User: An isoleucine on one strand of my target, a DUF1007 domain-containing protein from Fusobacterium, touches three side chains of my starting nanobody. What surrounds it?

Target: MYYKKVKIKLEREKEMKFIYNIILFFIISIYTYSHPHVFFDANIEVKIENQKLQGIELQLNLDELNTRLNKRILKPDKEMNVEQENIVFLKHLFKHIRVKYNNKTYKEDDIIFEQAKLEDDSLEIYFFIPIDEKITKNSKLKIALYDTKYYYNYDYEKSSLKIDKNMKAKIKFFTNDKIKFYFNLVSPDEYEVSFE

Starting nanobody: DVQLVESGGGLVQPGGSLRLSCAYSGSILRIQAIDWYRQAPGKERELVAGIKRLFYLDADSTNYADSVKGRFTISRDSAKNTVYLQMNSLKPEDTAVYYCNALAKSGLSEYNYWGQGTQVTVSS

Predicted complex (target, then binder):
Amino acid sequence: MYYKKVKIKLEREKEMKFIYNIILFFIISIYTYSHPHVFFDANIEVKIENQKLQGIELQLNLDELNTRLNKRILKPDKEMNVEQENIVFLKHLFKHIRVKYNNKTYKEDDIIFEQAKLEDDSLEIYFFIPIDEKITKNSKLKIALYDTKYYYNYDYEKSSLKIDKNMKAKIKFFTNDKIKFYFNLVSPDEYEVSFE
Amino acid sequence: DVQLVESGGGLVQPGGSLRLSCAYSGSILRIQAIDWYRQAPGKERELVAGIKRLFYLDADSTNYADSVKGRFTISRDSAKNTVYLQMNSLKPEDTAVYYCNALAKSGLSEYNYWGQGTQVTVSS
């Protein structure tokens, strides 16, 4: 499109160099801008009571730039409350939360938005995923956070998941190479918690 | 679904005390808040006290109407799946039907469940 608009006034050689530079700029811009655009840090706590897996507490911390942007997007004709005004935003986050306990996969309707609060120019968002299942030997809990469109990035490491030290469990943290997205360049990190 | 059963209402003299109970059952981990409301004859139902579970803090958050602060105390016993409203220094204006309400969540959907109510009468 751009090369046609410019073609009329350029000599052939200058036109080709100009078009080449525009194409290279778009390629570089796409590569450097393209993804991800929204960054979260994640903290995860496995909630256990009386040998029952109550559920998963998830804390997502939004990056400073997108925190400031979300403040400006809040509509002035309503209460400035992230909990209520960002339903579309929350729907995106729900789709990225992947929880499986044994053979049950937890879906968007199983996720509870608890609260959002602003701390040190970071929007902290709290979710609870109730499970309410007995913990038996060889029970497995699998957790991952990823957006297959790679617009959202979730940063977490092995130590970002916490579980009661008195619970006999092994935590495996690994990149799941069987799941690939974004031109097959990205695979998600996963937790597998095995209960004894 | 969530079920609520209130109990503990009755007749009491001014300055007396009562403890209301709200027993809850069903999908209890989806309950985000349990509130007490009251409705006097000819008046709108009004919030009295509320207790909200905050799983990220392992704690409860409480709130009270100004008219009952310092006299009423809301509390939760997780082992009994019951919320209590301790009402002290009762006044004739506290006379009402008291209702328990549970706010439960599923995804972005919110659901309110109500008990049948229990009558509190403060009279000489």

Advisor: That is Ile112, numbering each chain sequentially rather than by an antibody scheme. Every structure and binding change here is a computational prediction, with nothing measured.

The binder's Arg30, Gln32 and Lys105 meet the target's Ile112. In CDR1, Arg30 also forms a salt bridge with target Asp110, and Leu29 rests on target Pro130. In CDR2, Phe55 and Tyr56 cover the target strands bearing Phe128 and Tyr126. In CDR3, Ser106 and Gly107 hydrogen-bond to the target backbone, while Leu108 reaches a helix bearing Leu90 and Phe94.

User: What does Ser106Asn + Gly107Ser do in the binder's CDR3?

Advisor: Predicted binding is reduced. Both original residues bond to the backbone of target Asp109, and Gly107 also to Ile111. The candidate has no reliable pose, so what replaces those bonds is unknown.

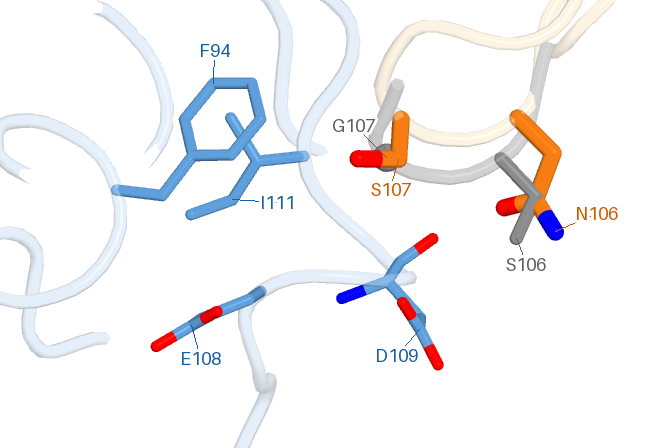
Ser106Asn + Gly107Ser near target Asp109 and Ile111, with old side chains gray, new ones orange and target residues blue. Dashes in these pictures mark polar contacts in a single prediction; only those that persist from model to model count as bonds in the text.

User: And Tyr56His + Lys105Val?

Advisor: This candidate underperforms the starting design in silico. His56 keeps most of tyrosine's partners and adds hydrogen bonds, but loses target Lys117. Val105 gives up lysine's packing on target Ile112 and its bond to the Phe113 backbone, probably because valine is short and has no side-chain donor.

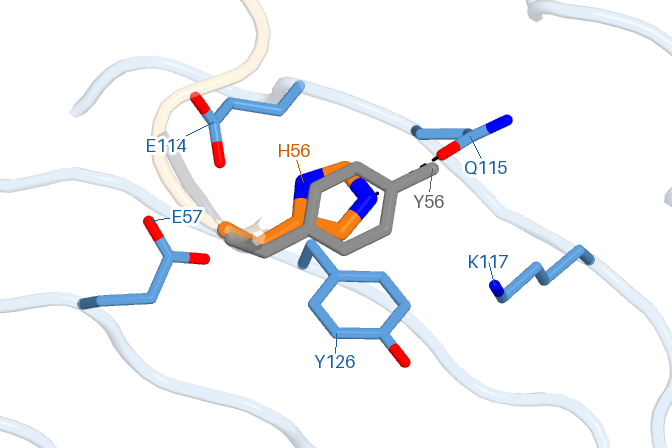
Tyr56His beside target Glu57, Gln115, Lys117 and Tyr126.

User: How about Arg30Tyr + Phe55Leu + Tyr56Leu?

Advisor: Predicted binding is greatly reduced, and the model cannot place the binder with confidence. Tyrosine lacks the charge that pairs Arg30 with target Asp110, and the leucines remove the rings lying against target Phe128 and Tyr126. Any of these could contribute.

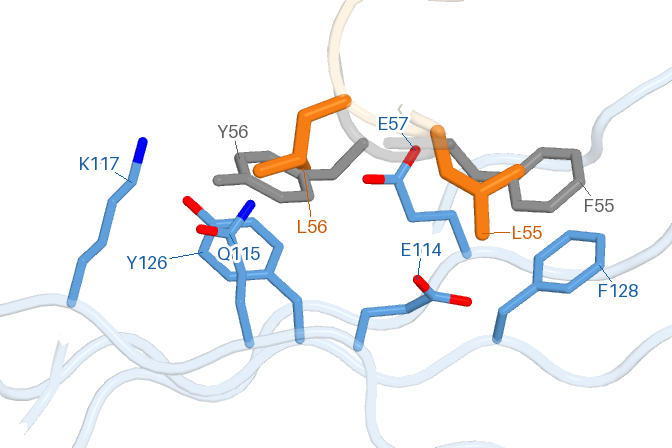
Phe55Leu + Tyr56Leu near target Tyr126 and Phe128.

User: What happens with Phe55Tyr + Tyr56Phe + Gly107Lys?

Advisor: It underperforms badly in silico, with no dependable pose. The CDR2 rings remain, but position 56 loses its hydroxyl, and a long, charged side chain appears where glycine meets the target backbone. The effects cannot be separated.

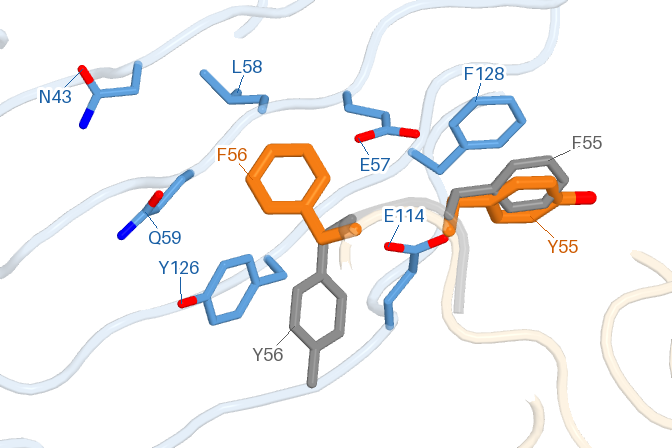
Phe55Tyr + Tyr56Phe near target Glu57, Tyr126 and Phe128.

User: Where does Arg30Ser + Lys105Arg land?

Advisor: Far below the starting design in predicted binding. Serine cannot reproduce Arg30's salt bridge to target Asp110 and offers little surface to Ile112 and Pro130. Arg105 keeps lysine's charge, but the pose is too uncertain to show whether it keeps the contacts.

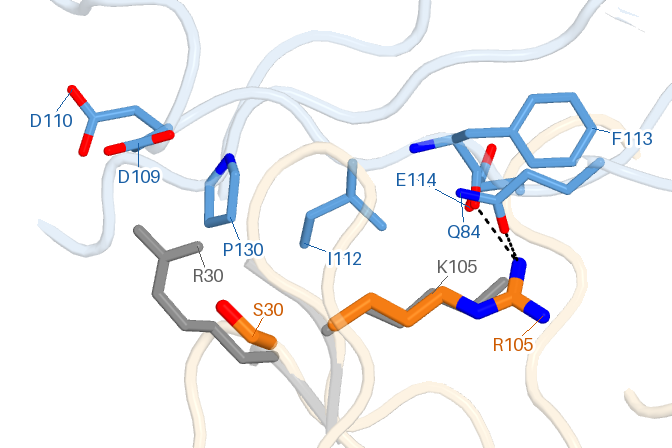
Arg30Ser + Lys105Arg around target Asp110, Ile112 and Phe113.

User: And Arg30Ser + Ala104Gln + Lys105Arg?

Advisor: Predicted binding is again sharply reduced relative to the start. The binder's Ala104 has no stable contact with the target, and glutamine there does not restore a credible pose.

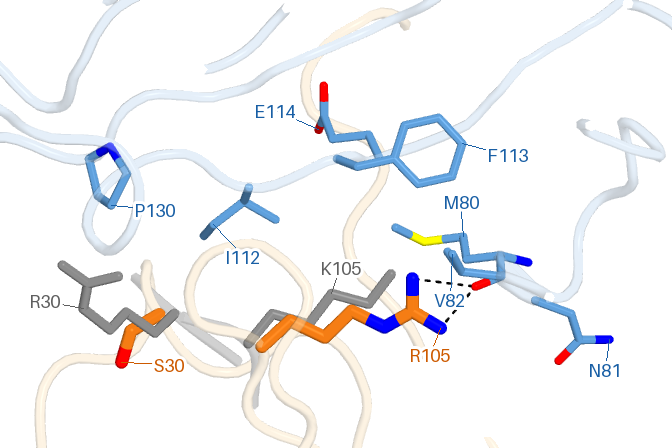
Arg30Ser + Lys105Arg near target Ile112, Phe113 and Pro130.

User: What about Leu29Ala + Gly107His?

Advisor: The candidate heavily underperforms in silico. Alanine trims the side chain resting on target Gln54, Pro130 and Asp132, while histidine introduces a rigid ring beside target Asp109. Lost packing or poor fit is plausible, but no trustworthy pose shows which.

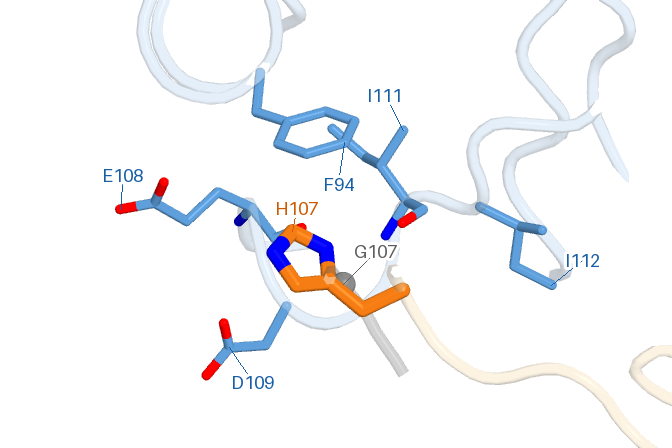
Gly107His among target Phe94, Asp109 and Ile111.

User: How does Arg30Lys + Tyr56Phe + Asp58Gly fare?

Advisor: Predicted binding is strongly reduced, and the placement is uncertain. Gly58 removes the binder's possible repulsion with target Glu45, but also its salt bridge to Lys47. The other substitutions, though conservative, take away hydrogen-bond donors near target Asp110 and Gln115.

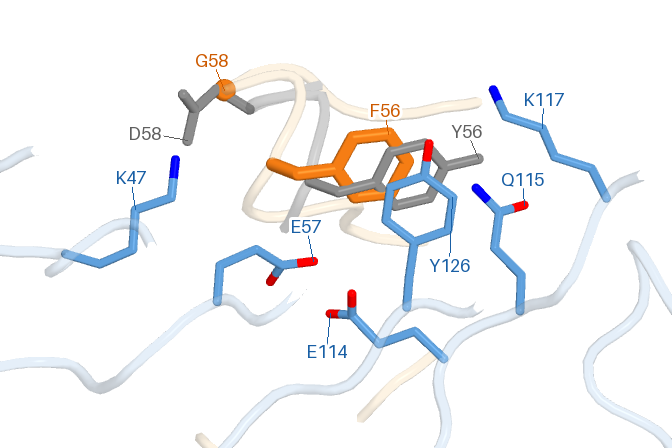
Tyr56Phe + Asp58Gly near target Lys47, Gln115 and Tyr126.

User: And Arg30Glu + Ser106Glu + Gly107Thr?

Advisor: It underperforms by a wide margin in silico. Two negative charges replace residues that bond to the target's acidic Asp109 and Asp110 stretch. Repulsion is a reasonable inference, though there is no reliable pose and Thr107 may also matter.

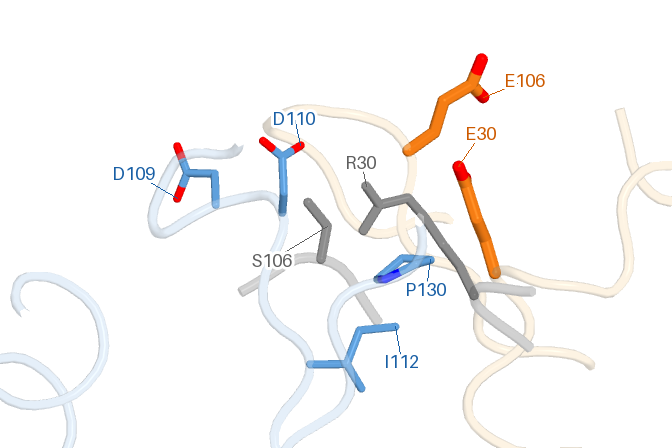
Arg30Glu + Ser106Glu near target Asp109 and Asp110.

User: What comes of Gln32Ala + Leu54Ile + Asp58Glu?

Advisor: Predicted binding is much reduced, with no convincing pose. Alanine shortens a side chain touching target Ile112, and glutamate lengthens the acid between target Lys47 and Glu45. The binder's Leu54 only grazes the target, and these contacts do not readily explain so large a loss.

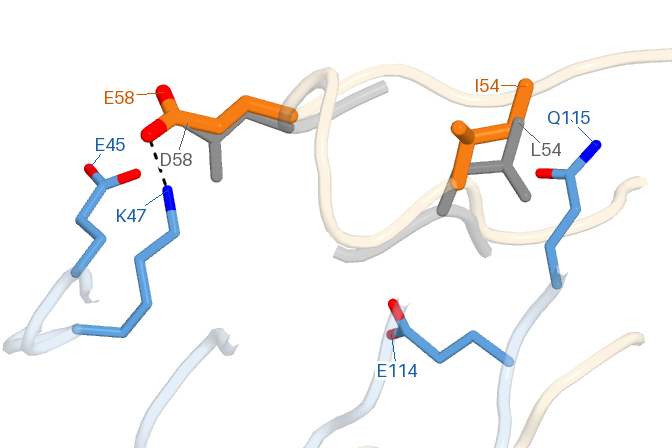
Leu54Ile + Asp58Glu near target Glu45, Lys47 and Glu114.

User: How about Gly107Ile + Leu108Phe?

Advisor: This pair underperforms in silico. The binder shifts, and Ile107 takes over Leu108's packing on target Leu90, Lys91 and Phe94, leaving Phe108 against target Glu108. Glycine's backbone bonds disappear, and Arg30 and Lys105 leave target Ile112. A new salt bridge from Lys105 to target Glu85 apparently does not compensate.

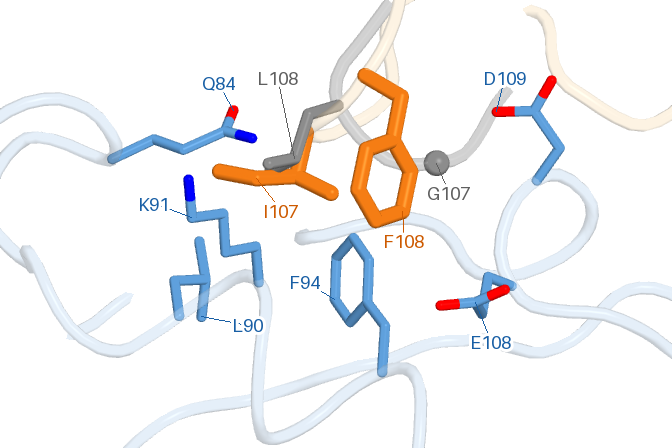
Gly107Ile + Leu108Phe near target Leu90, Phe94 and Glu108, with the old binder overlaid on the new pose.

User: And Leu29Ile + Arg30Lys + Tyr56Arg?

Advisor: Predicted binding is reduced. Lys30 keeps the salt bridge to target Asp110 but loses Ile112 and Pro130, suggesting that arginine supplies packing as well as charge. Ile29 loses target Gln54, Arg56 loses Glu57 and Lys117, and the binder's bonds to target Phe113 and Glu114 also go.

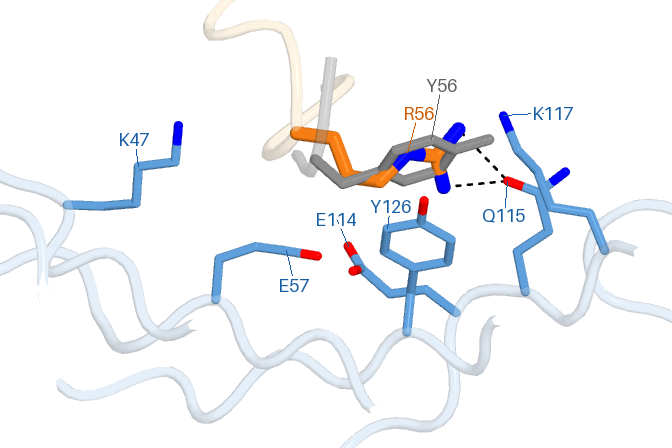
Tyr56Arg beside target Glu57, Gln115, Lys117 and Tyr126.

User: What does Phe55Val + Lys105Met do?

Advisor: It underperforms the starting design in silico. Val55 touches target Glu114 and Tyr126 but no longer Phe128, and neighboring Tyr56 loses its bond to target Gln115. Met105 still packs against target Ile112 but, lacking lysine's amine, does not bond to Phe113.

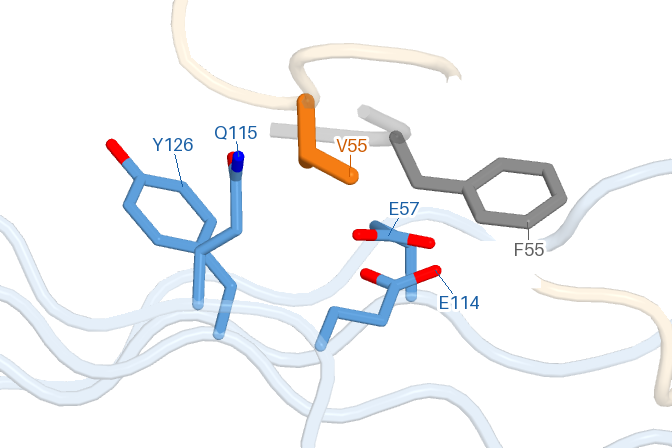
Phe55Val near target Glu114, Gln115 and Tyr126, with the old binder overlaid on the new pose.

User: What about Gln32Met + Phe55Arg?

Advisor: Predicted binding is improved, making this the best design so far, and both substitutions carry forward. Met32 keeps target Ile112 and adds Glu114. Arg55 retains phenylalanine's packing on target Phe128 while forming a salt bridge with Glu114. The pose shifts, costing Asp58 both its bridge to target Lys47 and its closeness to Glu45. Better complementarity around Glu114 may explain the gain, though neither substitution is isolated.

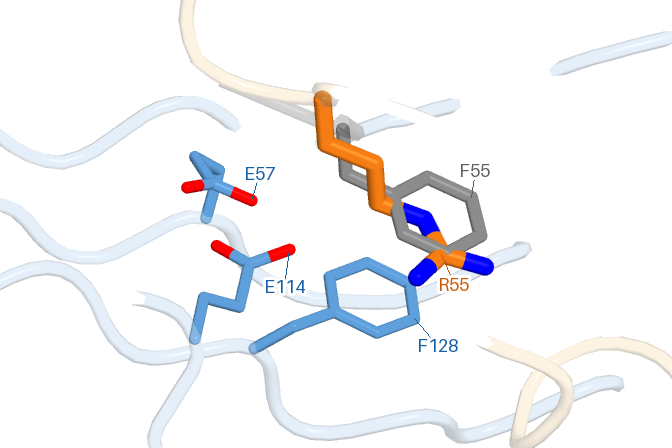
Phe55Arg near target Glu114 and Phe128.

User: On that design, how does Arg55Tyr + Ser106Lys fare?

Advisor: It underperforms the best design so far in silico. Tyr55 packs on target Glu114 and Phe128 and gains backbone bonds, but forfeits the salt bridge. Lys106 merely rests against target Asp109, where serine bonds to the backbone. Both lost polar contacts may count.

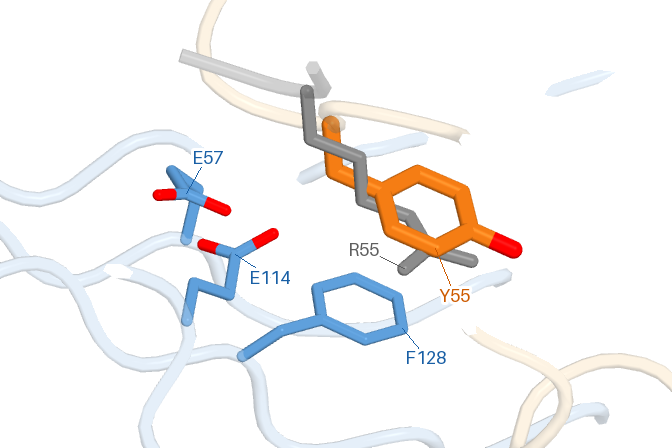
Arg55Tyr near target Glu114 and Phe128.

User: And Arg30Ser + Lys105Tyr?

Advisor: Predicted binding is severely reduced, and no pose is dependable. Two long, positive side chains flanking target Ile112 are replaced at once. Every candidate with Ser30 fares this way, but each also changes Lys105, so the cause is unresolved.

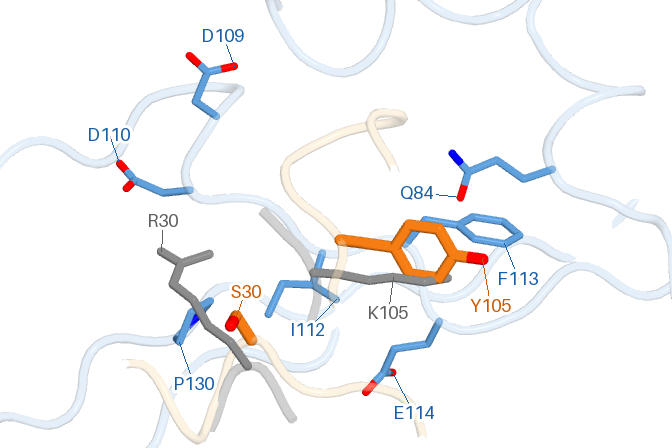
Arg30Ser + Lys105Tyr around target Asp110, Ile112 and Phe113.

User: What happens with Ile28Val + Arg53Phe + Gly107Met?

Advisor: It outperforms the best design so far by a wide margin in silico, and all three substitutions carry forward. Binder positions 28 and 53 make no lasting target contact before or after. Met107 packs against target Phe94, Glu108 and Asp109, and its backbone now pairs with Ile111 and Phe113 instead of Asp109 and Ile111. As the pose shifts, Lys105 and Leu108 gain bonds to target Gln84, while Met32 leaves Ile112 and Leu108 leaves Ile87.

Methionine's flexible, unbranched chain may fill space while preserving backbone pairing, which the candidate with Ile107 loses. That is an inference, since the accompanying substitutions could act indirectly.

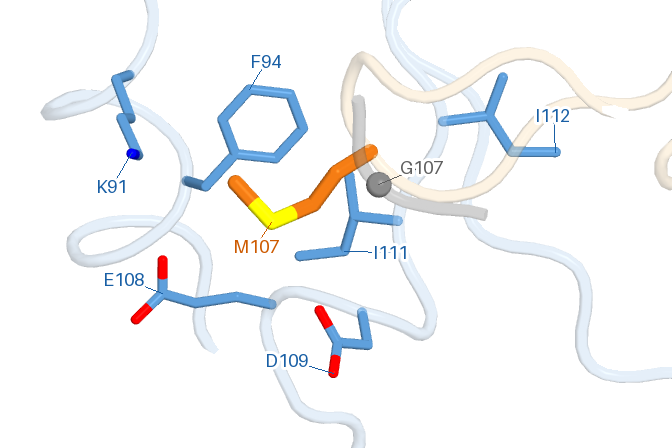
Gly107Met among target Phe94, Glu108, Asp109 and Ile111.

User: From there, what about Tyr56Asn + Ser106Ile?

Advisor: Predicted binding is greatly reduced. The smaller Asn56 keeps target Tyr126 but loses Gln115, and Ile106 touches target Asp109 without serine's hydrogen bond. Arg30 also loses its salt bridge to target Asp110, so the disturbance seems to spread beyond the substituted positions.

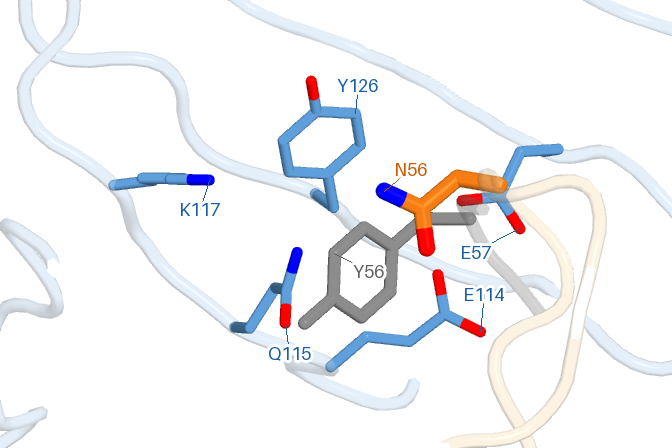
Tyr56Asn near target Gln115 and Tyr126.

User: Which design comes out best overall?

Advisor: The one with Ile28Val + Gln32Met + Arg53Phe + Phe55Arg + Gly107Met. Its predicted binding is far better than the start's, and its interface is modelled with confidence.

Final nanobody: DVQLVESGGGLVQPGGSLRLSCAYSGSVLRIMAIDWYRQAPGKERELVAGIKFLRYLDADSTNYADSVKGRFTISRDSAKNTVYLQMNSLKPEDTAVYYCNALAKSMLSEYNYWGQGTQVTVSS

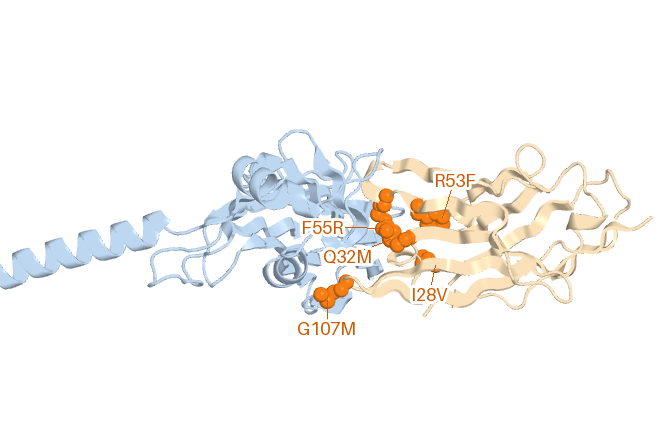
The whole final complex, with the target pale blue, the binder pale orange and side chains differing from the start as orange spheres.

User: So what does this target want from a binder?

Advisor: The predictions favor a CDR3 that pairs with the target backbone from Asp109 to Phe113 and covers nonpolar surface around Phe94. That means flexible methionine at binder position 107 and leucine at 108, with a small hydrogen-bonding serine at 106 and lysine at 105 reaching target Gln84, Ile112 and Phe113.

They also favor arginines that supply both charge and packing: Arg30 against target Asp110, Ile112 and Pro130, and Arg55 against Glu114 and Phe128. Around these, Leu29 covers target Pro130, Met32 meets Glu114, Tyr56 lays its ring against Gln115 and Tyr126, and Asp58 pairs with Lys47 in the final model.

Since no substitution appears alone, the cautions are tentative. Avoid acids facing target Asp109 and Asp110, short side chains at binder positions 29 and 30, branched or ring-bearing ones at 107, and replacements that give up the ring of Tyr56 or the hydrogen bonds of Lys105 and Ser106.